# Designing a minibinder for a STAS domain

A tyrosine stands out on a helix beside an exposed strand edge in our target, a STAS domain-containing protein from Flavobacteriaceae. The starting minibinder, 81 residues long, pairs its third strand with that edge and lays its first helix against the tyrosine. All structures and outcomes here are model predictions, untested by experiment.

Target sequence: MALEIKEQHGIFEILGTVTSQNLGALSIYFQTVLEKEESIVVNIEGVVKMDSSSALFFEKLYKEAAASHKVVTIVGKQNADIAKIMRMTKTDYILSPDRA

Starting design: SEAEFRRRRRRFVERAMALLEAAAENGIEIEVEIAGGKRFSLRELMEDAEENPEEFERKVDEIFESERRTGTLRYRVSPRN

A model of the two together, with the target as the first chain:
Amino acid sequence: MALEIKEQHGIFEILGTVTSQNLGALSIYFQTVLEKEESIVVNIEGVVKMDSSSALFFEKLYKEAAASHKVVTIVGKQNADIAKIMRMTKTDYILSPDRA
Amino acid sequence: SEAEFRRRRRRFVERAMALLEAAAENGIEIEVEIAGGKRFSLRELMEDAEENPEEFERKVDEIFESERRTGTLRYRVSPRN
């Protein structure tokens, strides 16, 4: 399944299916972004499918940025499938109340 | 500014190299898609950097002209078959 990352001036939209196979690419992509940016928005409303591993990845990204005094704002609360998975994994606290 | 543009271009190349390493390790292919739907394989782009520098520079210029005009870059990540 294809995954897309759309980058626009500090706003990063993820589209498609997030799987364990493409999490490595996401990890490296956001590591390189956060080397130079202190605050970014990651919009996951367009993610069609994700699993528990993917939810934990976004939690790790959120927490590691905070530990380095950076901010990752994750937008995805209106996507019911994502919200459900994140509630089940207890990672939903990372989702911004802002609407996409 | 011209200095900011060169910095972003250099950063793109560095990111592309890092992403190709991840692609090799994870069995995936990565493409950059620009406005109009044209796609550039990162693997082929970085091969051009070594084997055909003029073609590499032309492709990078095309990517960044599109990004400058639209404000957007899109990366497509798919399984390698």

Each step makes swaps in the best binder so far, called the reference.

Step 1. Problem: What comes of swapping I to K at position 28, I to L at 30 and T to Y at 70? I28 rests against target Q21, while I30 and T70 graze target A25 and Q8. Solution: The set is predicted to be very harmful, leaving no reliable placement on the target. Charging a hydrophobic position in the first strand may contribute.

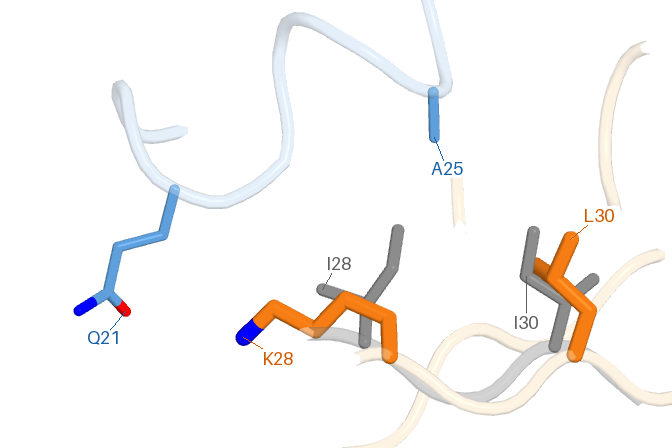
I to K at 28 and I to L at 30 near target Q21 and A25, with old side chains gray, new ones orange and target residues blue. Here and below, any dashes link polar atoms that lie close in one sampled model; a bond that most other predictions lack is treated as absent in the text.

Step 2. Problem: R15 forms a salt bridge with target E7 and touches target Y29 and T32, loop residue T72 skims the target's strand, and V77 pairs with target L3. What about R to T at position 15, T to Y at 72 and V to I at 77? Solution: The change is predicted to be neutral, so the reference stays. T15 retains only target T32, Y72 finds no lasting partner, and binder L19 and A22 lose their packing. I77 keeps valine's contacts, plausibly because both branched side chains suit strands.

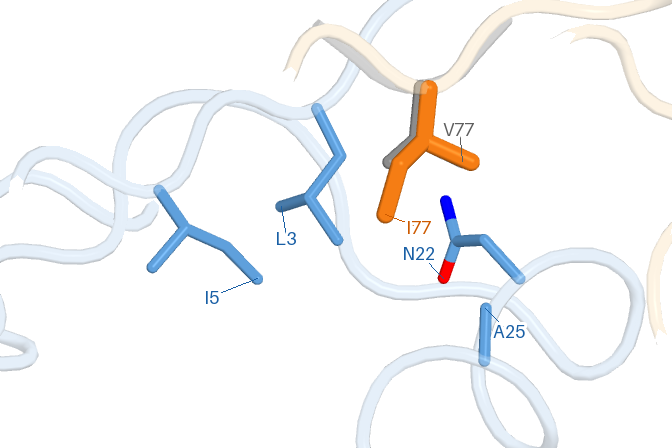
V to I at 77, with target L3, I5, N22 and A25.

Step 3. Problem: How does the binder take G to L at position 27, L to D at 73 and S to T at 78? The G27 and L73 backbones hydrogen-bond to target Q21 and E7, and S78 brushes target A2. Solution: It is far less likely to bind, by the model, and finds no convincing fit. One possible cause is repulsion between D73 and target E7.

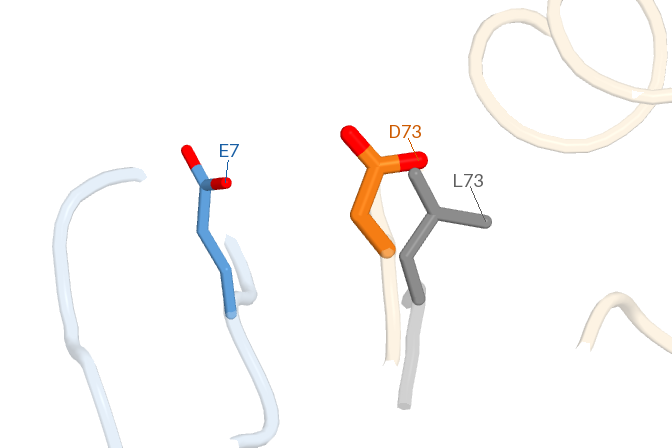
L to D at 73, beside target E7.

Step 4. Problem: What follows from T to E at position 72 and L to F at 73? T72 only skims target K6, E7 and Q8, while L73 pairs with target E7 through the backbone. Solution: The pair is predicted to be strongly beneficial and enters the reference. E72 forms a salt bridge with target K6, and F73 keeps the backbone bond. On the first helix, R15 gains a bridge to target E37, and L19 and N26 meet target T32 and I28, though R11 and R15 shed some earlier contacts. Charge pairing probably helps, but neither swap is tested alone.

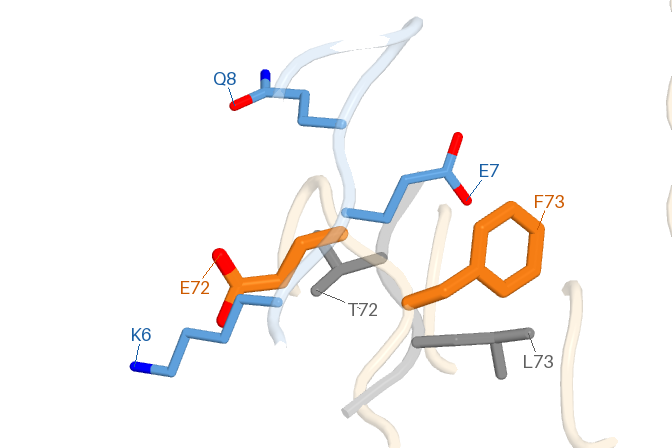
T to E at 72 and L to F at 73, with target K6, E7 and Q8.

Step 5. Problem: A18 grazes target T32 and E35, the G71 backbone bonds to target Q8, and S78 leans on target A2. What happens with A to I at position 18, G to N at 71 and S to K at 78? Solution: No dependable complex emerges, and the trio is predicted to be highly deleterious. The loop may need glycine's flexibility, or the larger side chains may crowd the interface.

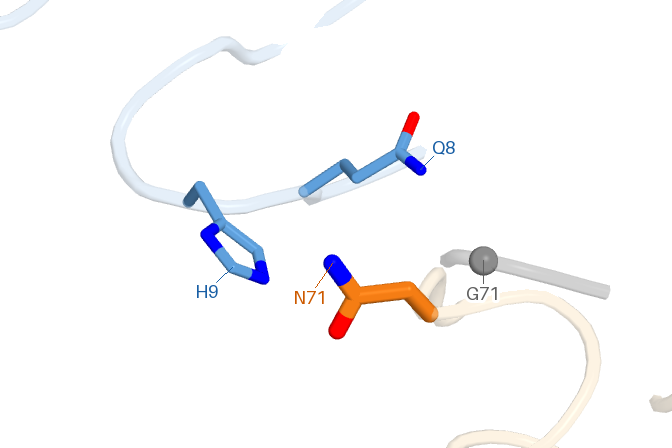
G to N at 71, near target Q8 and H9.

Step 6. Problem: What about E to L at position 72, F to Y at 73 and R to S at 74? E72 bridges to target K6, F73 pairs with target E7, and R74 sits near that same lysine's like charge. Solution: Binding is much less likely, by the model, with no settled arrangement. Losing the salt bridge may outweigh any relief from repulsion.

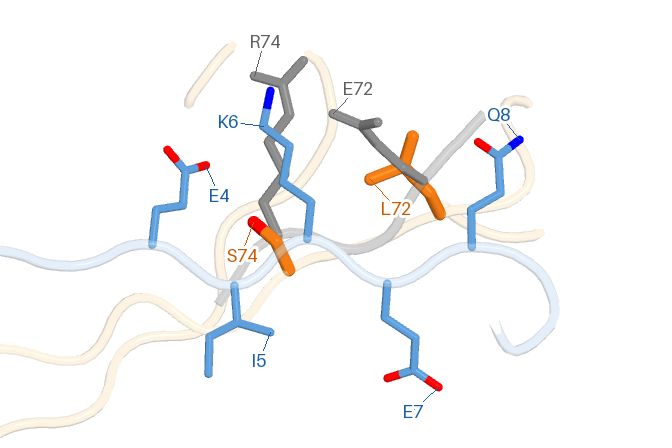
E to L at 72 and R to S at 74, along target E4 through Q8.

Step 7. Problem: Neither L42, in the second helix, nor R80, in the tail, holds on to the target. What do L to I at position 42 and R to E at 80 do? Solution: They are predicted to be harmful. The new residues also lack steady target partners, so contacts do not explain the result.

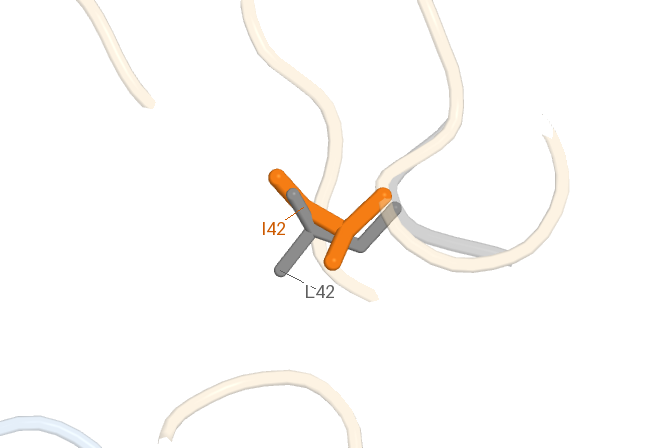
L to I at 42, with no target residue close enough to draw.

Step 8. Problem: How do R to Y at position 15 and G to T at 71 fare? R15 bridges target E7 and E37, and the G71 backbone bonds to target Q8. Solution: The pair is predicted to be severely deleterious, and the binder's placement becomes uncertain. Tyrosine cannot replace arginine's charge, and threonine may strain the loop.

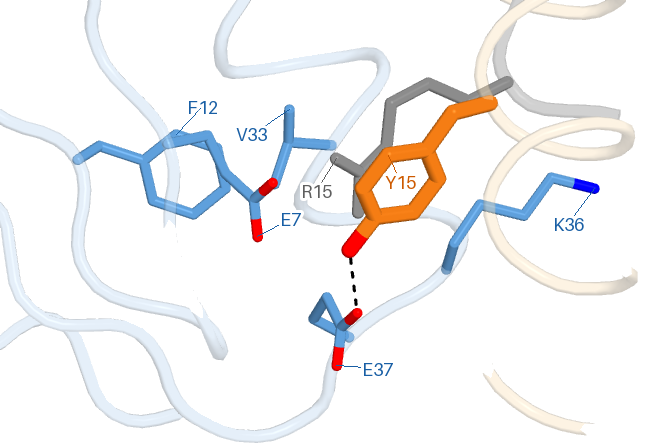
R to Y at 15, with target E7, F12 and E37.

Step 9. Problem: R8 has no lasting target contact, whereas E72 pairs with the charge of target K6. What of R to L at position 8 and E to I at 72? Solution: This variant is less likely to bind, by the model. L8 stays unengaged, and I72 lies against target K6 and Q8. Packing seems a poor substitute for the salt bridge, though position 8 may share the blame.

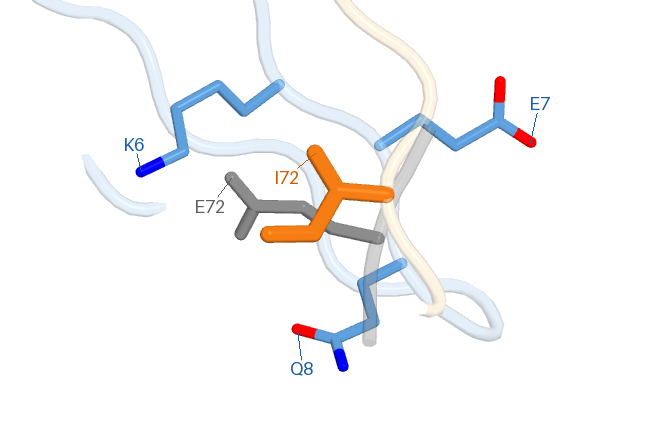
E to I at 72, with target K6, E7 and Q8.

Step 10. Problem: What results from F to Y at position 73, V to W at 77 and S to F at 78? F73 and V77 pair with the target's strand, V77 also nestles against target A25 and Y29, and S78 touches target A2. Solution: The swaps are predicted to be very harmful, yielding no trustworthy complex. Tryptophan may be too large for the space between the target's strand and helix.

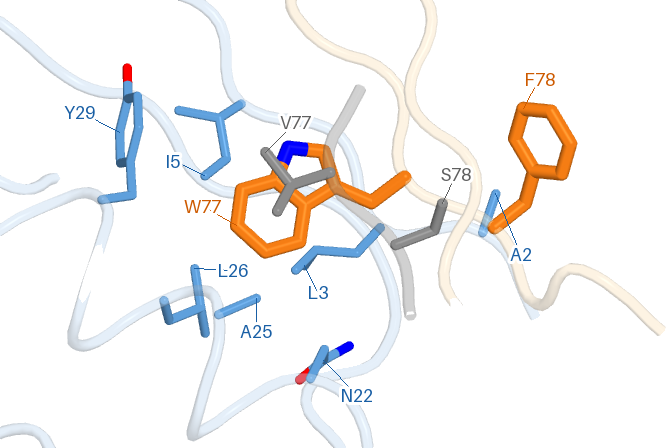
V to W at 77 and S to F at 78, with target A2, L3, A25 and Y29.

Step 11. Problem: L19 sits against target Y29 and T32, while E67 has no steady target partner. What about L to K at position 19 and E to L at 67? Solution: By the model, the design is far less likely to bind, and its docking is unresolved. A plausible cause is placing a charge where leucine covers the tyrosine ring.

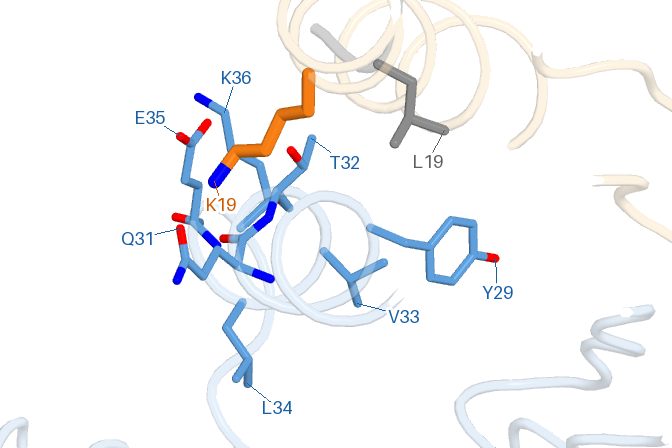
L to K at 19, overlaid on the reference's pose near target Y29 and T32.

Step 12. Problem: What happens with E to D at position 14, A to E at 24 and K to E at 38? These residues, in the first helix and second strand, make no sustained target contact. Solution: The set is predicted to be helpful and joins the reference. The new residues do not engage the target either, but binder R11 gains a salt bridge with target E37. The benefit may be indirect, and no single swap can claim it.

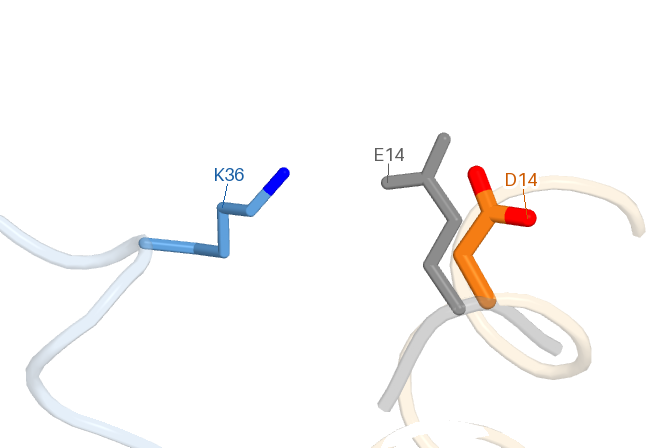
E to D at 14, near target K36.

Step 13. Problem: R15 still bridges target E7 and E37, and F64, in the third helix, lacks a target partner. How do R to H at position 15 and F to M at 64 fare? Solution: They are predicted to be deleterious. H15 touches target V33 and M64 remains unengaged. Shorter and mostly uncharged, histidine loses both bridges, which probably contributes.

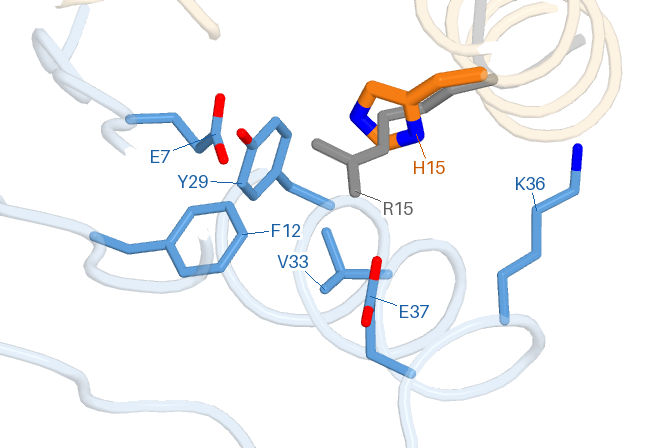
R to H at 15, with target E7, V33 and E37.

Step 14. Problem: What if R to H at position 15 comes with R to A at 8 and E to Y at 67? Of the old residues, only R15 engages the target, through its two bridges. Solution: Binding is less likely, by the model. H15 touches target K36 and hydrogen-bonds to target E37, Y67 bonds to target H9, and A8 stays free. These hydrogen bonds apparently cannot replace the charge pairs.

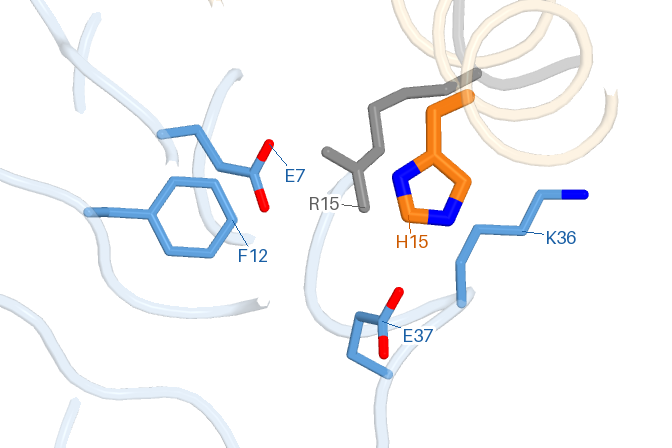
R to H at 15, with target E7, K36 and E37.

Step 15. Problem: N26 rests on target I28, E72 bridges to target K6, and Y75 pairs with target I5 while touching target Y29. What follows from N to E at position 26, E to S at 72 and Y to L at 75? Solution: The combination is predicted to be very harmful. L75 keeps both contacts, but E26 shifts to target G24 and S72 loses the bridge. Binder R15, L19 and I28 each lose a contact while A22 gains one, suggesting that the disturbance spreads across the interface.

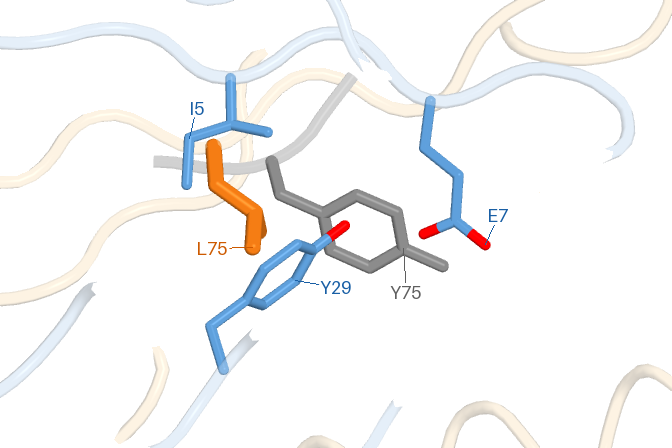
Y to L at 75, with target I5, E7 and Y29.

Step 16. Problem: What do R to H at position 15 and E to Y at 67 do with R8 retained? They replace the arginine bridging target E7 and E37 and an unengaged glutamate. Solution: The pair is predicted to be strongly deleterious. H15 and Y67 merely brush target K36 and H9. The lost bridges probably matter, but contacts do not reveal why retaining R8 gives a larger drop than in step 14.

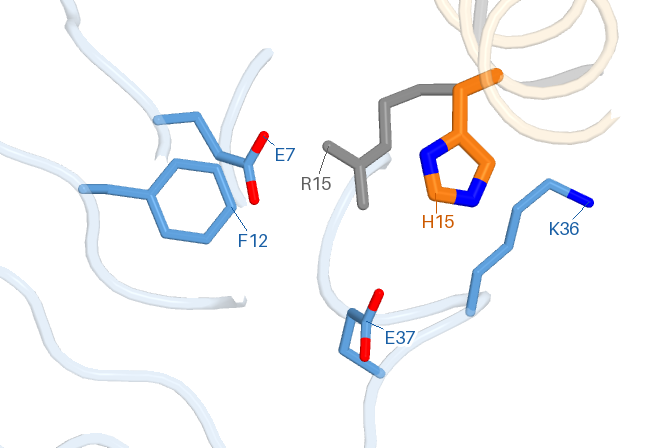
R to H at 15, with target E7, F12, K36 and E37.

Step 17. Problem: R11 bridges to target E37, and F73 pairs with target E7. What about R to A at position 11 and F to L at 73? Solution: This design is less likely to bind, by the model. A11 loses the bridge, L73 keeps the backbone bond, and binder E72 ends up near the like charge of target E13. Either electrostatic change could contribute, as could losing the ring.

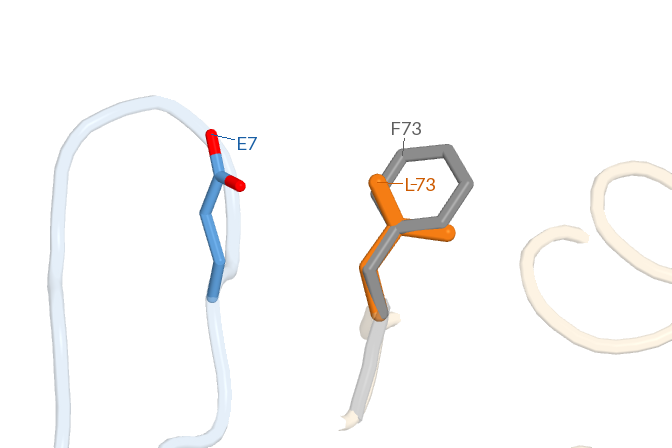
F to L at 73, beside target E7.

The best design is the reference from step 12, which carries D14, E24, E38, E72 and F73. By the model, it has a confident interface and is far more likely to bind than the start.

Final design: SEAEFRRRRRRFVDRAMALLEAAEENGIEIEVEIAGGERFSLRELMEDAEENPEEFERKVDEIFESERRTGEFRYRVSPRN

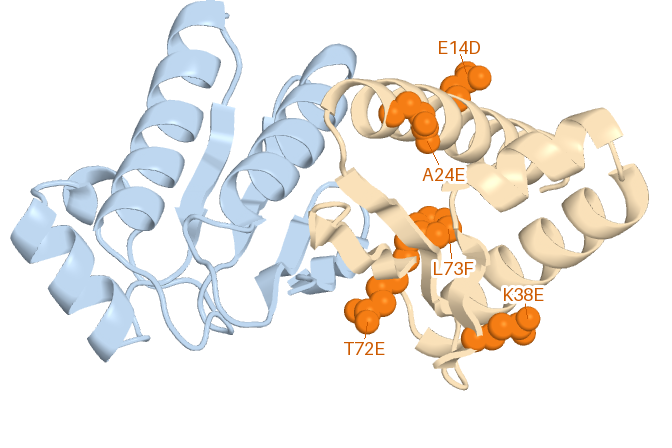
The final complex, with the target pale blue, the binder pale orange and side chains that differ from the start as orange spheres.

What does this target want? The predictions favor a binder strand whose backbone at positions 73, 75 and 77 pairs with target E7, I5 and L3. They favor hydrophobic cover for the target's helix: binder L19, Y75 and a compact branched residue at 77 around target Y29, with binder I28 against target A25 and I28. Complementary charges complete the site, with glutamate at 72 for target K6, arginine at 15 for target E7 and E37, and arginine at 11 for target E37.

The predictions disfavor lysine at 19 or 28, aspartate at 73, great bulk at 77, histidine at 15, and replacing G71 or E72. Each of these swaps comes bundled with others, so their individual effects remain inferences.